Minibinder design against a Laceyella carboxypeptidase regulatory-like domain-containing protein

The surface covered by the binder centred on a largely nonpolar loop that also carried arginines, bordered by short strands and a leucine-rich helix near the N terminus. It belonged to the target, a carboxypeptidase regulatory-like domain-containing protein from Laceyella. All structures and binding changes described here were computed predictions, not measurements.

Target sequence: MMRTPTPLILLLCCLLSACGGTAETANPHPSAMPEQASPPKALTDVSGQVLDQLGNPLPGVIVTPIPTGSHPVALPRIVRYTDANGKFTWPVPPGTYDFTFQCNGYLGQRISVDTTKTKAPITVRLMPAK

Starting binder, 70 residues: GEILYRKETDNYKIYIVRFRDDNGKIHTVKIIIDKTKNPPDLFILDKDGNLVDKDLAYKFYQYVYPFINQ

Computed backbone of the complex, before any changes:
């Protein structure tokens, strides 16, 4: 009986093994990119506050950036939550995103953000599911 | 920082990147991008092949994203 669990972690392990065994076959990188060309990168903070419809802060809201556009950036799979005051900060590469907001007992929200145009903190209001 | 290794298949991009953090410490990490997802999933692994924890992944991402989102 063969069991084939297909979690992404198993695929990553296979890639790691192949990468470890064949890493020397990769194309050589040109040295046109000196270390000075990669200063500490300016991720931009998308910040805000999540409130209920009465204006009370909602802690524990899951805030998820979804990169958008024709060539969306790759982001690490990290879960971030609003703090006790309903506040969040998401550092992301400059670009366009749909931020989703999910909280048990509330209808989800999705807000489009262009980090080159939106510089102020976002205020998000969630409506109760019932 | 600099790319030490790069490989791309139809489904994945794989990098090994070396960078210096704000404290001057040198790090080498492996990065796997799963292109089968939209948006793609990104995983950061230490030298032993283990996923770094979420806080460390966040710190490392800010140093590596310019090399891997091209």
């Amino acid at each position: 009986m063969m069991r084939t669990p297909t979690p992404l972690i198993l695929l990553l392990c296979c890639l790691l093994s192949a990468c470890g065994g064949t890493a020397e076959t990769a194309n050589p990188h040109p040295s046109a990119m000196p270390e000075q060309a990669s200063p500490p990168k300016a991720l931009t903070d998308v910040s805000g506050q999540v409130l209920d419809q009465l204006g009370n802060p909602l802690p524990g809201v899951i805030v998820t950036p979804i990169p958008t556009g024709s060539h969306p950036v790759a982001l690490p799979r990290i879960v971030r939550y609003t703090d006790a005051n309903g506040k969040f900060t998401w550092p992301v590469p400059p670009g366009t995103y749909d931020f989703t907001f999910q909280c048990n007992g509330y209808l989800g929200q999705r807000i489009s953000v262009d980090t080159t145009k939106t510089k102020a903190p976002i205020t998000v209001r969630l409506m109760p599911a019932k | 920082g600099e790319i030490l290794y790069r490989k791309e298949t139809d489904n994945y991009k794989i990098y090994i990147v070396r960078f210096r953090d704000d404290n001057g410490k040198i790090h080498t990490v492996k990065i796997i991008i799963d292109k089968t997802k939209n948006p793609p999933d990104l995983f950061i692994l230490d030298k032993d092949g283990n996923l770094v924890d979420k806080d460390l992944a966040y710190k490392f991402y800010q140093y590596v994203y310019p090399f891997i989102n091209q």

Each round mutated the current lead, meaning the best binder up to that point.

Round 1 made Y61M in the binder's helix, where the tyrosine touched target L43, L75, P76 and P93 and hydrogen-bonded to the A74 backbone. The predicted result for binding was a gain over the starting design, and the variant became the current lead. M61 rested on target P76 and I78, and the pose shifted, bringing binder P39 and P40 against target P72. The flexible methionine may have let the binder settle more snugly along the loop.

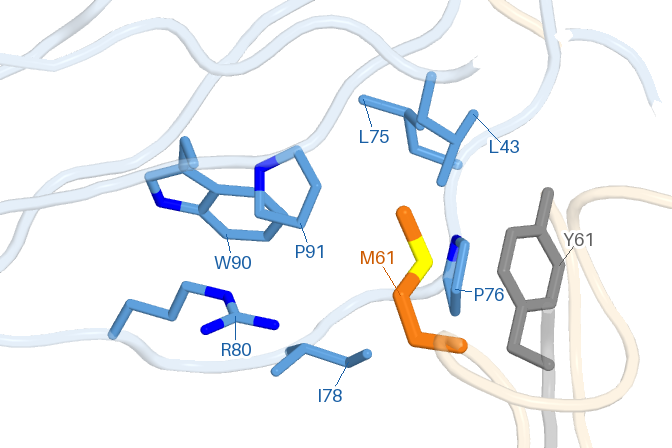
Y61M near target L43, L75, P76 and I78, with the old side chain gray, the new one orange and target residues blue. In every panel, a dashed line is a polar contact in that particular model; only those that persist from model to model count as bonds in the text.

Round 2 combined L42V+M61R. Binder L42, in the fourth strand, lay against target A74 and P76, while M61 met target P76 and I78. If tested, the pair was expected to come out far behind the current lead, and it was dropped. No reliable bound arrangement emerged. A charge among nonpolar residues or a shorter strand side chain could each have been responsible.

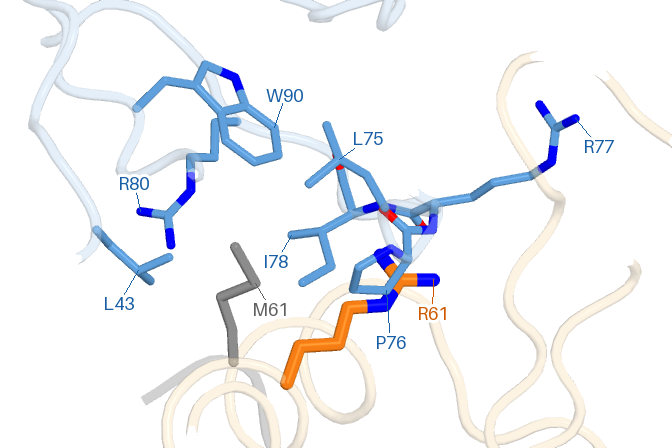
M61R laid onto the earlier design's pose, near target L43, P76, R77 and I78.

Round 3 paired Y5N+K54S, in the first strand and the helix, where neither original residue touched the target consistently. Once both were in place, the binder was predicted to bind much more tightly, and it became the current lead. In a shifted pose, S54 met target I78 and hydrogen-bonded to the V79 backbone, while binder Y58 gave up its bond to that backbone and reached target P91. The small serine's hydrogen bond was a plausible cause, though neither mutation was tried alone.

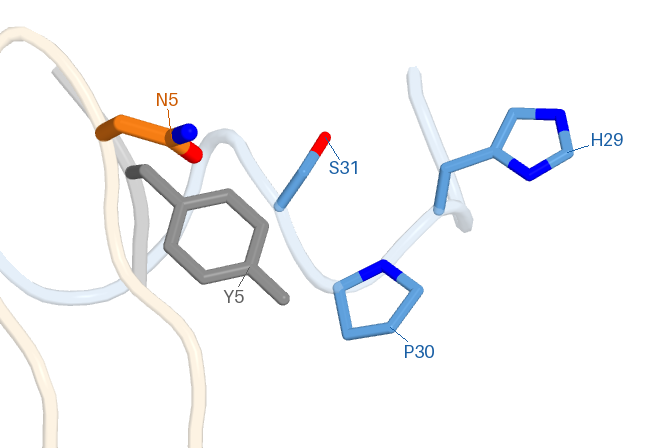
Y5N with target H29, P30 and S31.

Round 4 put P39Y into a binder loop, where the proline sat against target P67 and P72. The predicted call was sharply reduced binding, so the proline stayed. The variant could not be placed with confidence, perhaps because the loop needed proline's rigidity or compact shape.

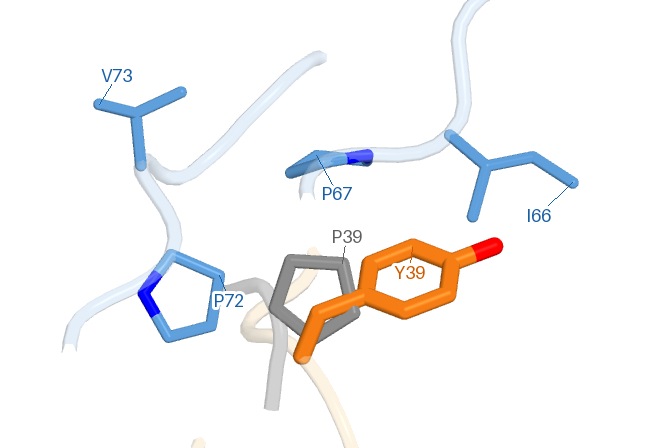
P39Y with target I66, P67, P72 and V73.

Round 5 introduced F60Y+F67L at helix positions with no lasting target contact. Binding was examined, and the computed result was a gain, so both were carried forward. Neither new residue engaged the target, leaving the improvement unexplained by contacts.

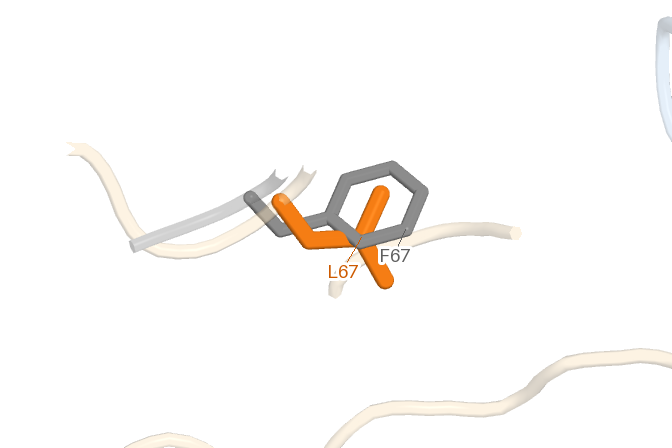
F67L, with the old binder laid onto the new pose and no target residue close enough to draw.

Round 6 tried I26M at a third-strand position outside the interface. In a test, it would be expected to finish about level with the current lead, and it was not kept. The methionine likewise found no steady partner on the target.

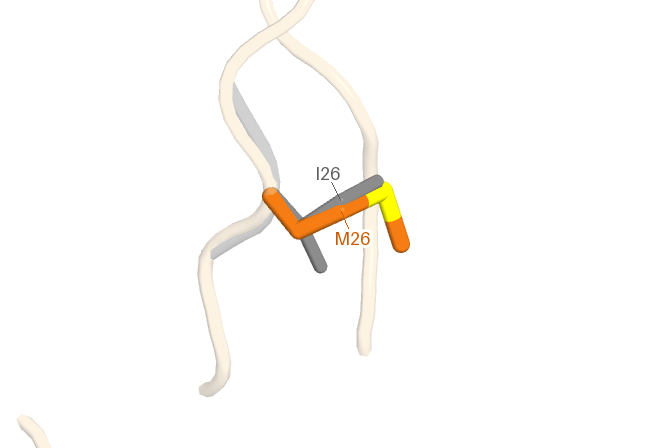
I26M, with the old binder laid onto the new pose and no target residue within drawing range.

Round 7 made P39R, replacing the proline that touched target P67 and P72. With arginine there, the binder was predicted to hold the target more loosely, and the current lead stood. R39 lay on target I66 and P67, the pose moved, and binder P40 lost target V73. As with tyrosine, removing the proline may have disturbed the loop's shape.

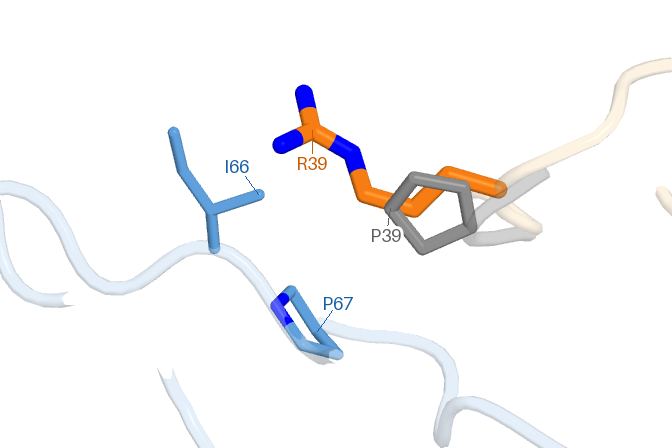
P39R near target I66 and P67, with the old binder laid onto the new pose.

Round 8 joined I16T+P40V. Binder I16, in the second strand, had no regular target contact, whereas P40 nestled against target P72, V73 and A74. The prediction was a steep drop in binding, and both were discarded. No dependable pose was found. Valine may have loosened the loop, or the polar threonine may have unsettled the binder's fold.

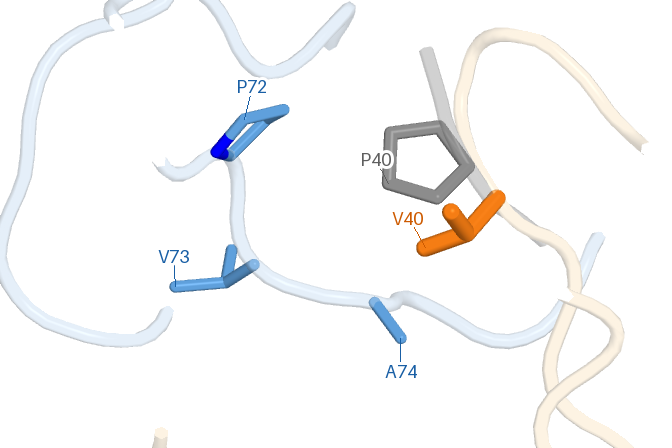
P40V with target P72, V73 and A74.

Round 9 tested M61I+Q70L. Binder M61 by then touched target L43, P76 and I78, and the terminal Q70 lay on target V73 and A74, hydrogen-bonding to the latter's backbone. The modelled result for binding was a large loss relative to the current lead, which was retained. I61 kept the same partners, but L70 disengaged, and the backbone hydrogen bond between binder L42 and target L75 disappeared. Losing glutamine's amide was a likely contributor, although the branched isoleucine could also have mattered.

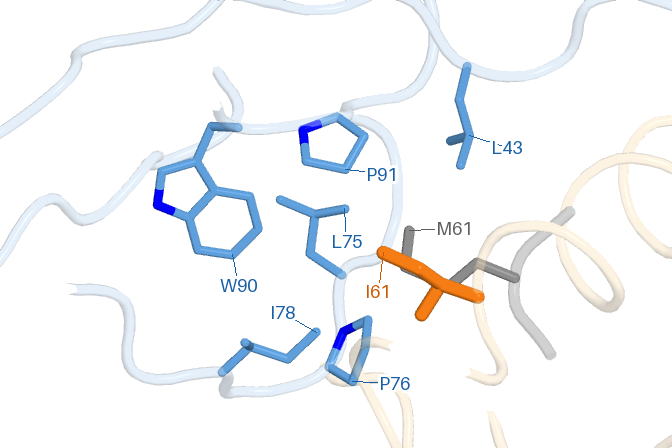
M61I with target L43, L75, P76 and I78.

Round 10 made I14L+L42M. Binder I14, in the second strand, touched target L16, while L42 covered target A74, L75 and P76 and shared a backbone hydrogen bond with L75. If tested, the variant was expected to come out roughly even with the current lead, and it was not adopted. L14 lost its contact and M42 kept its packing without the bond, while binder I44 reached target P76. These changes may have offset one another.

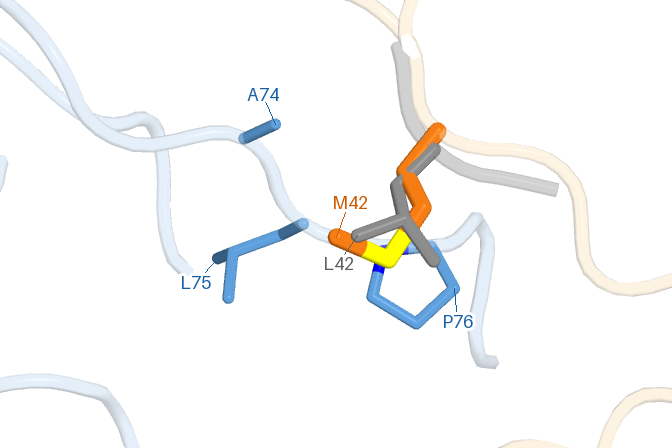
L42M with target A74, L75 and P76.

Round 11 combined F19L+Q70F. Binder F19, in the second strand, made no stable target contact, and Q70 held target V73 and A74. With these mutations, the binder was predicted to bind far more loosely, so neither was kept. L19 stayed out of the interface, F70 touched only target A74, and the shifted pose lacked the bond between binder L42 and target L75. Phenylalanine cannot replace glutamine's side-chain hydrogen bond, a possible explanation that the pairing left unconfirmed.

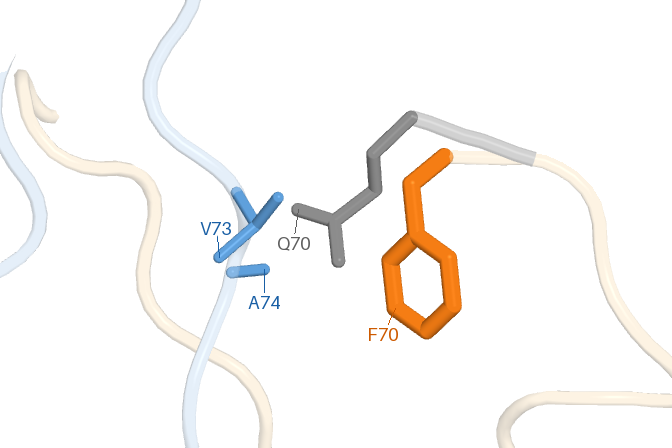
Q70F with target V73 and A74.

Round 12 tried L42V alone, at the leucine spanning target A74, L75 and P76. The predicted call was greatly reduced binding, and leucine remained. Valine touched the same residues without the backbone hydrogen bond, and the pose shifted, pulling binder P40 off target P72, V73 and A74. Since the methionine variant had also lost that bond at no evident cost, valine's shorter, beta-branched shape seemed the likelier cause.

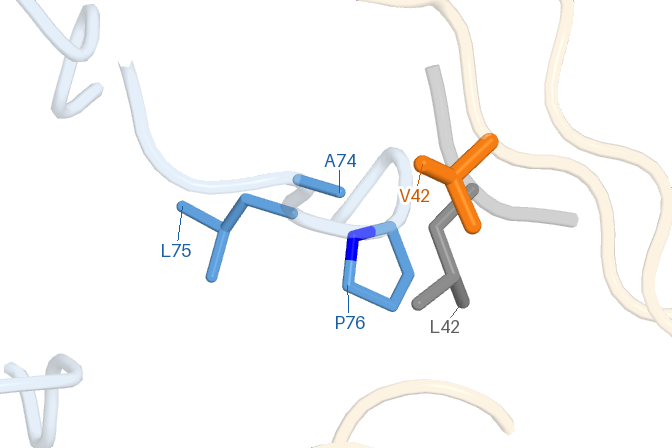
L42V with target A74, L75 and P76.

Round 13 made S54M, where the serine touched target I78 and bonded to the V79 backbone. Binding was assessed, and the computed result was a large loss, leaving the current lead unchanged. M54 lay on target R77 and I78 without the hydrogen bond, and in the altered pose binder P40 left target P72 and V73. The site appeared to suit a small polar group.

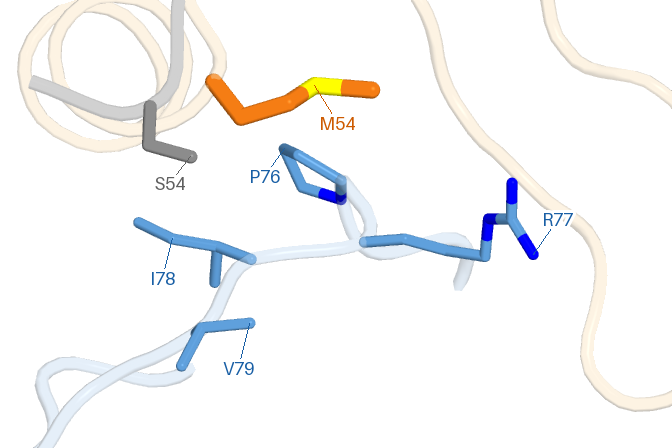
S54M with target P76, R77, I78 and V79.

Round 14 paired L42F+Y58K. Binder L42 lay along target A74 to P76, and Y58, in the helix, met target I78, R80 and P91. If tested, the pair was expected to trail the current lead by a wide margin, and it was set aside. Its position on the target was uncertain. Phenylalanine may have crowded the target loop, or lysine may have sacrificed ring packing while placing a like charge near target R80.

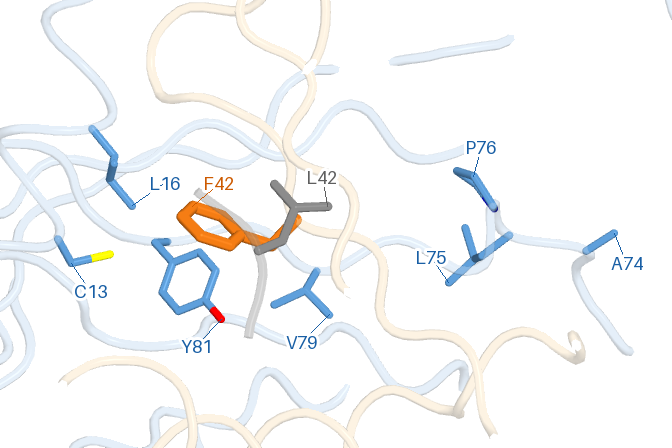
L42F with target L16, A74, L75, P76 and V79.

Round 15 introduced S54Y+Q70W, replacing residues that hydrogen-bonded to the target backbone at V79 and A74, respectively. Once both were present, the binder was predicted to bind much more weakly, and neither went forward. Both bonds vanished as the pose moved, with Y54 resting on target R77 and I78 and W70 only grazing target V73 and A74. Bulky rings probably could not stand in for those polar contacts, though their separate effects were unknown.

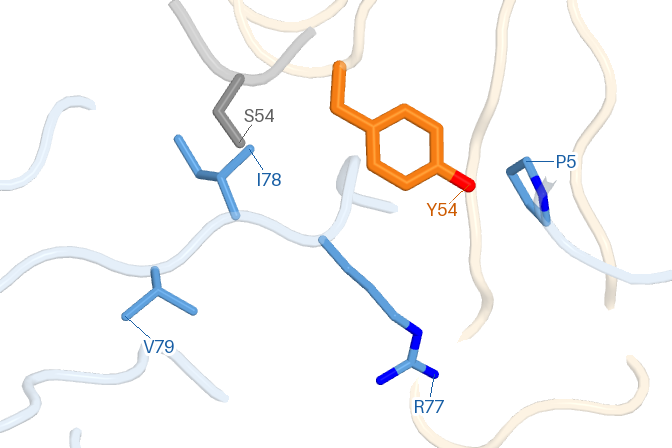
S54Y with target R77, I78 and V79.

Round 16 made A57M in the helix, where the alanine sat against target I78. The predicted call was a severe reduction in binding, so alanine was retained. No convincing complex was obtained, possibly because there was no room for a longer side chain.

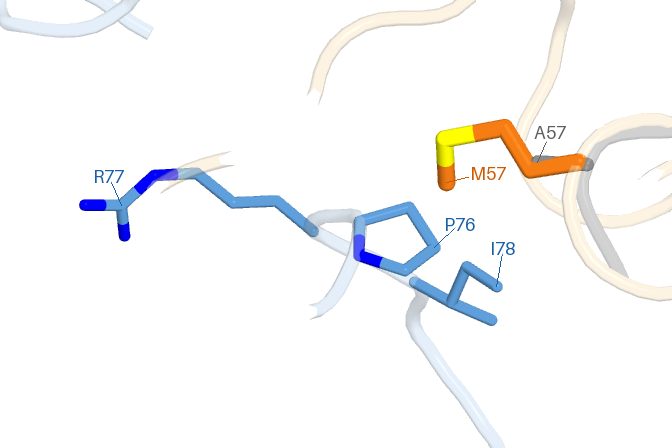
A57M laid onto the earlier design's pose, near target P76, R77 and I78.

The best design overall was the one from round 5, carrying Y5N+K54S+F60Y+Y61M+F67L. It was predicted to bind far better than the starting binder, with a confidently modelled interface.

Final binder: GEILNRKETDNYKIYIVRFRDDNGKIHTVKIIIDKTKNPPDLFILDKDGNLVDSDLAYKYMQYVYPLINQ

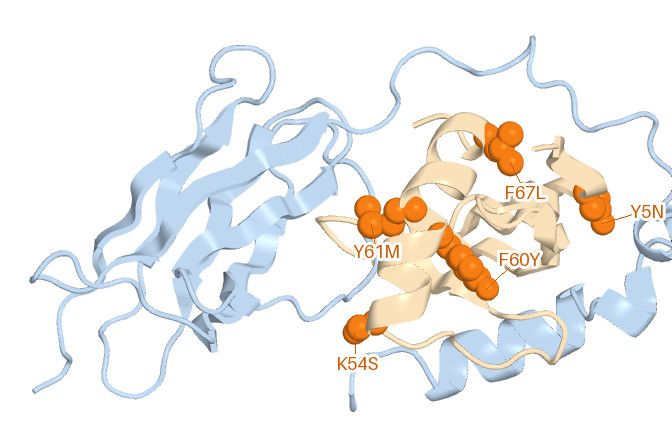
The whole final complex, with the target pale blue, the binder pale orange and side chains that differ from the start as orange spheres.

Overall, the predictions favored a binder that followed the target loop from P72 to R80 with close nonpolar packing and hydrogen bonds to its backbone. On the binder, that meant prolines at 39 and 40, leucine or perhaps methionine at 42, a small alanine at 57, and methionine over tyrosine at 61. Binder S54 and Q70 supplied polar side chains for the target backbone at V79 and A74. The rings of binder Y58 and Y65 and the salt bridge from binder D41 to target R77 also belonged to the modelled interface, but were never probed singly.

The predictions disfavored replacing binder P39, shortening L42 to valine, and adding bulk at 54 or 57. Variants with valine at 40, phenylalanine at 42, lysine at 58, arginine or isoleucine at 61, or a hydrophobic residue at 70 also fared poorly, although that evidence came only from paired mutations.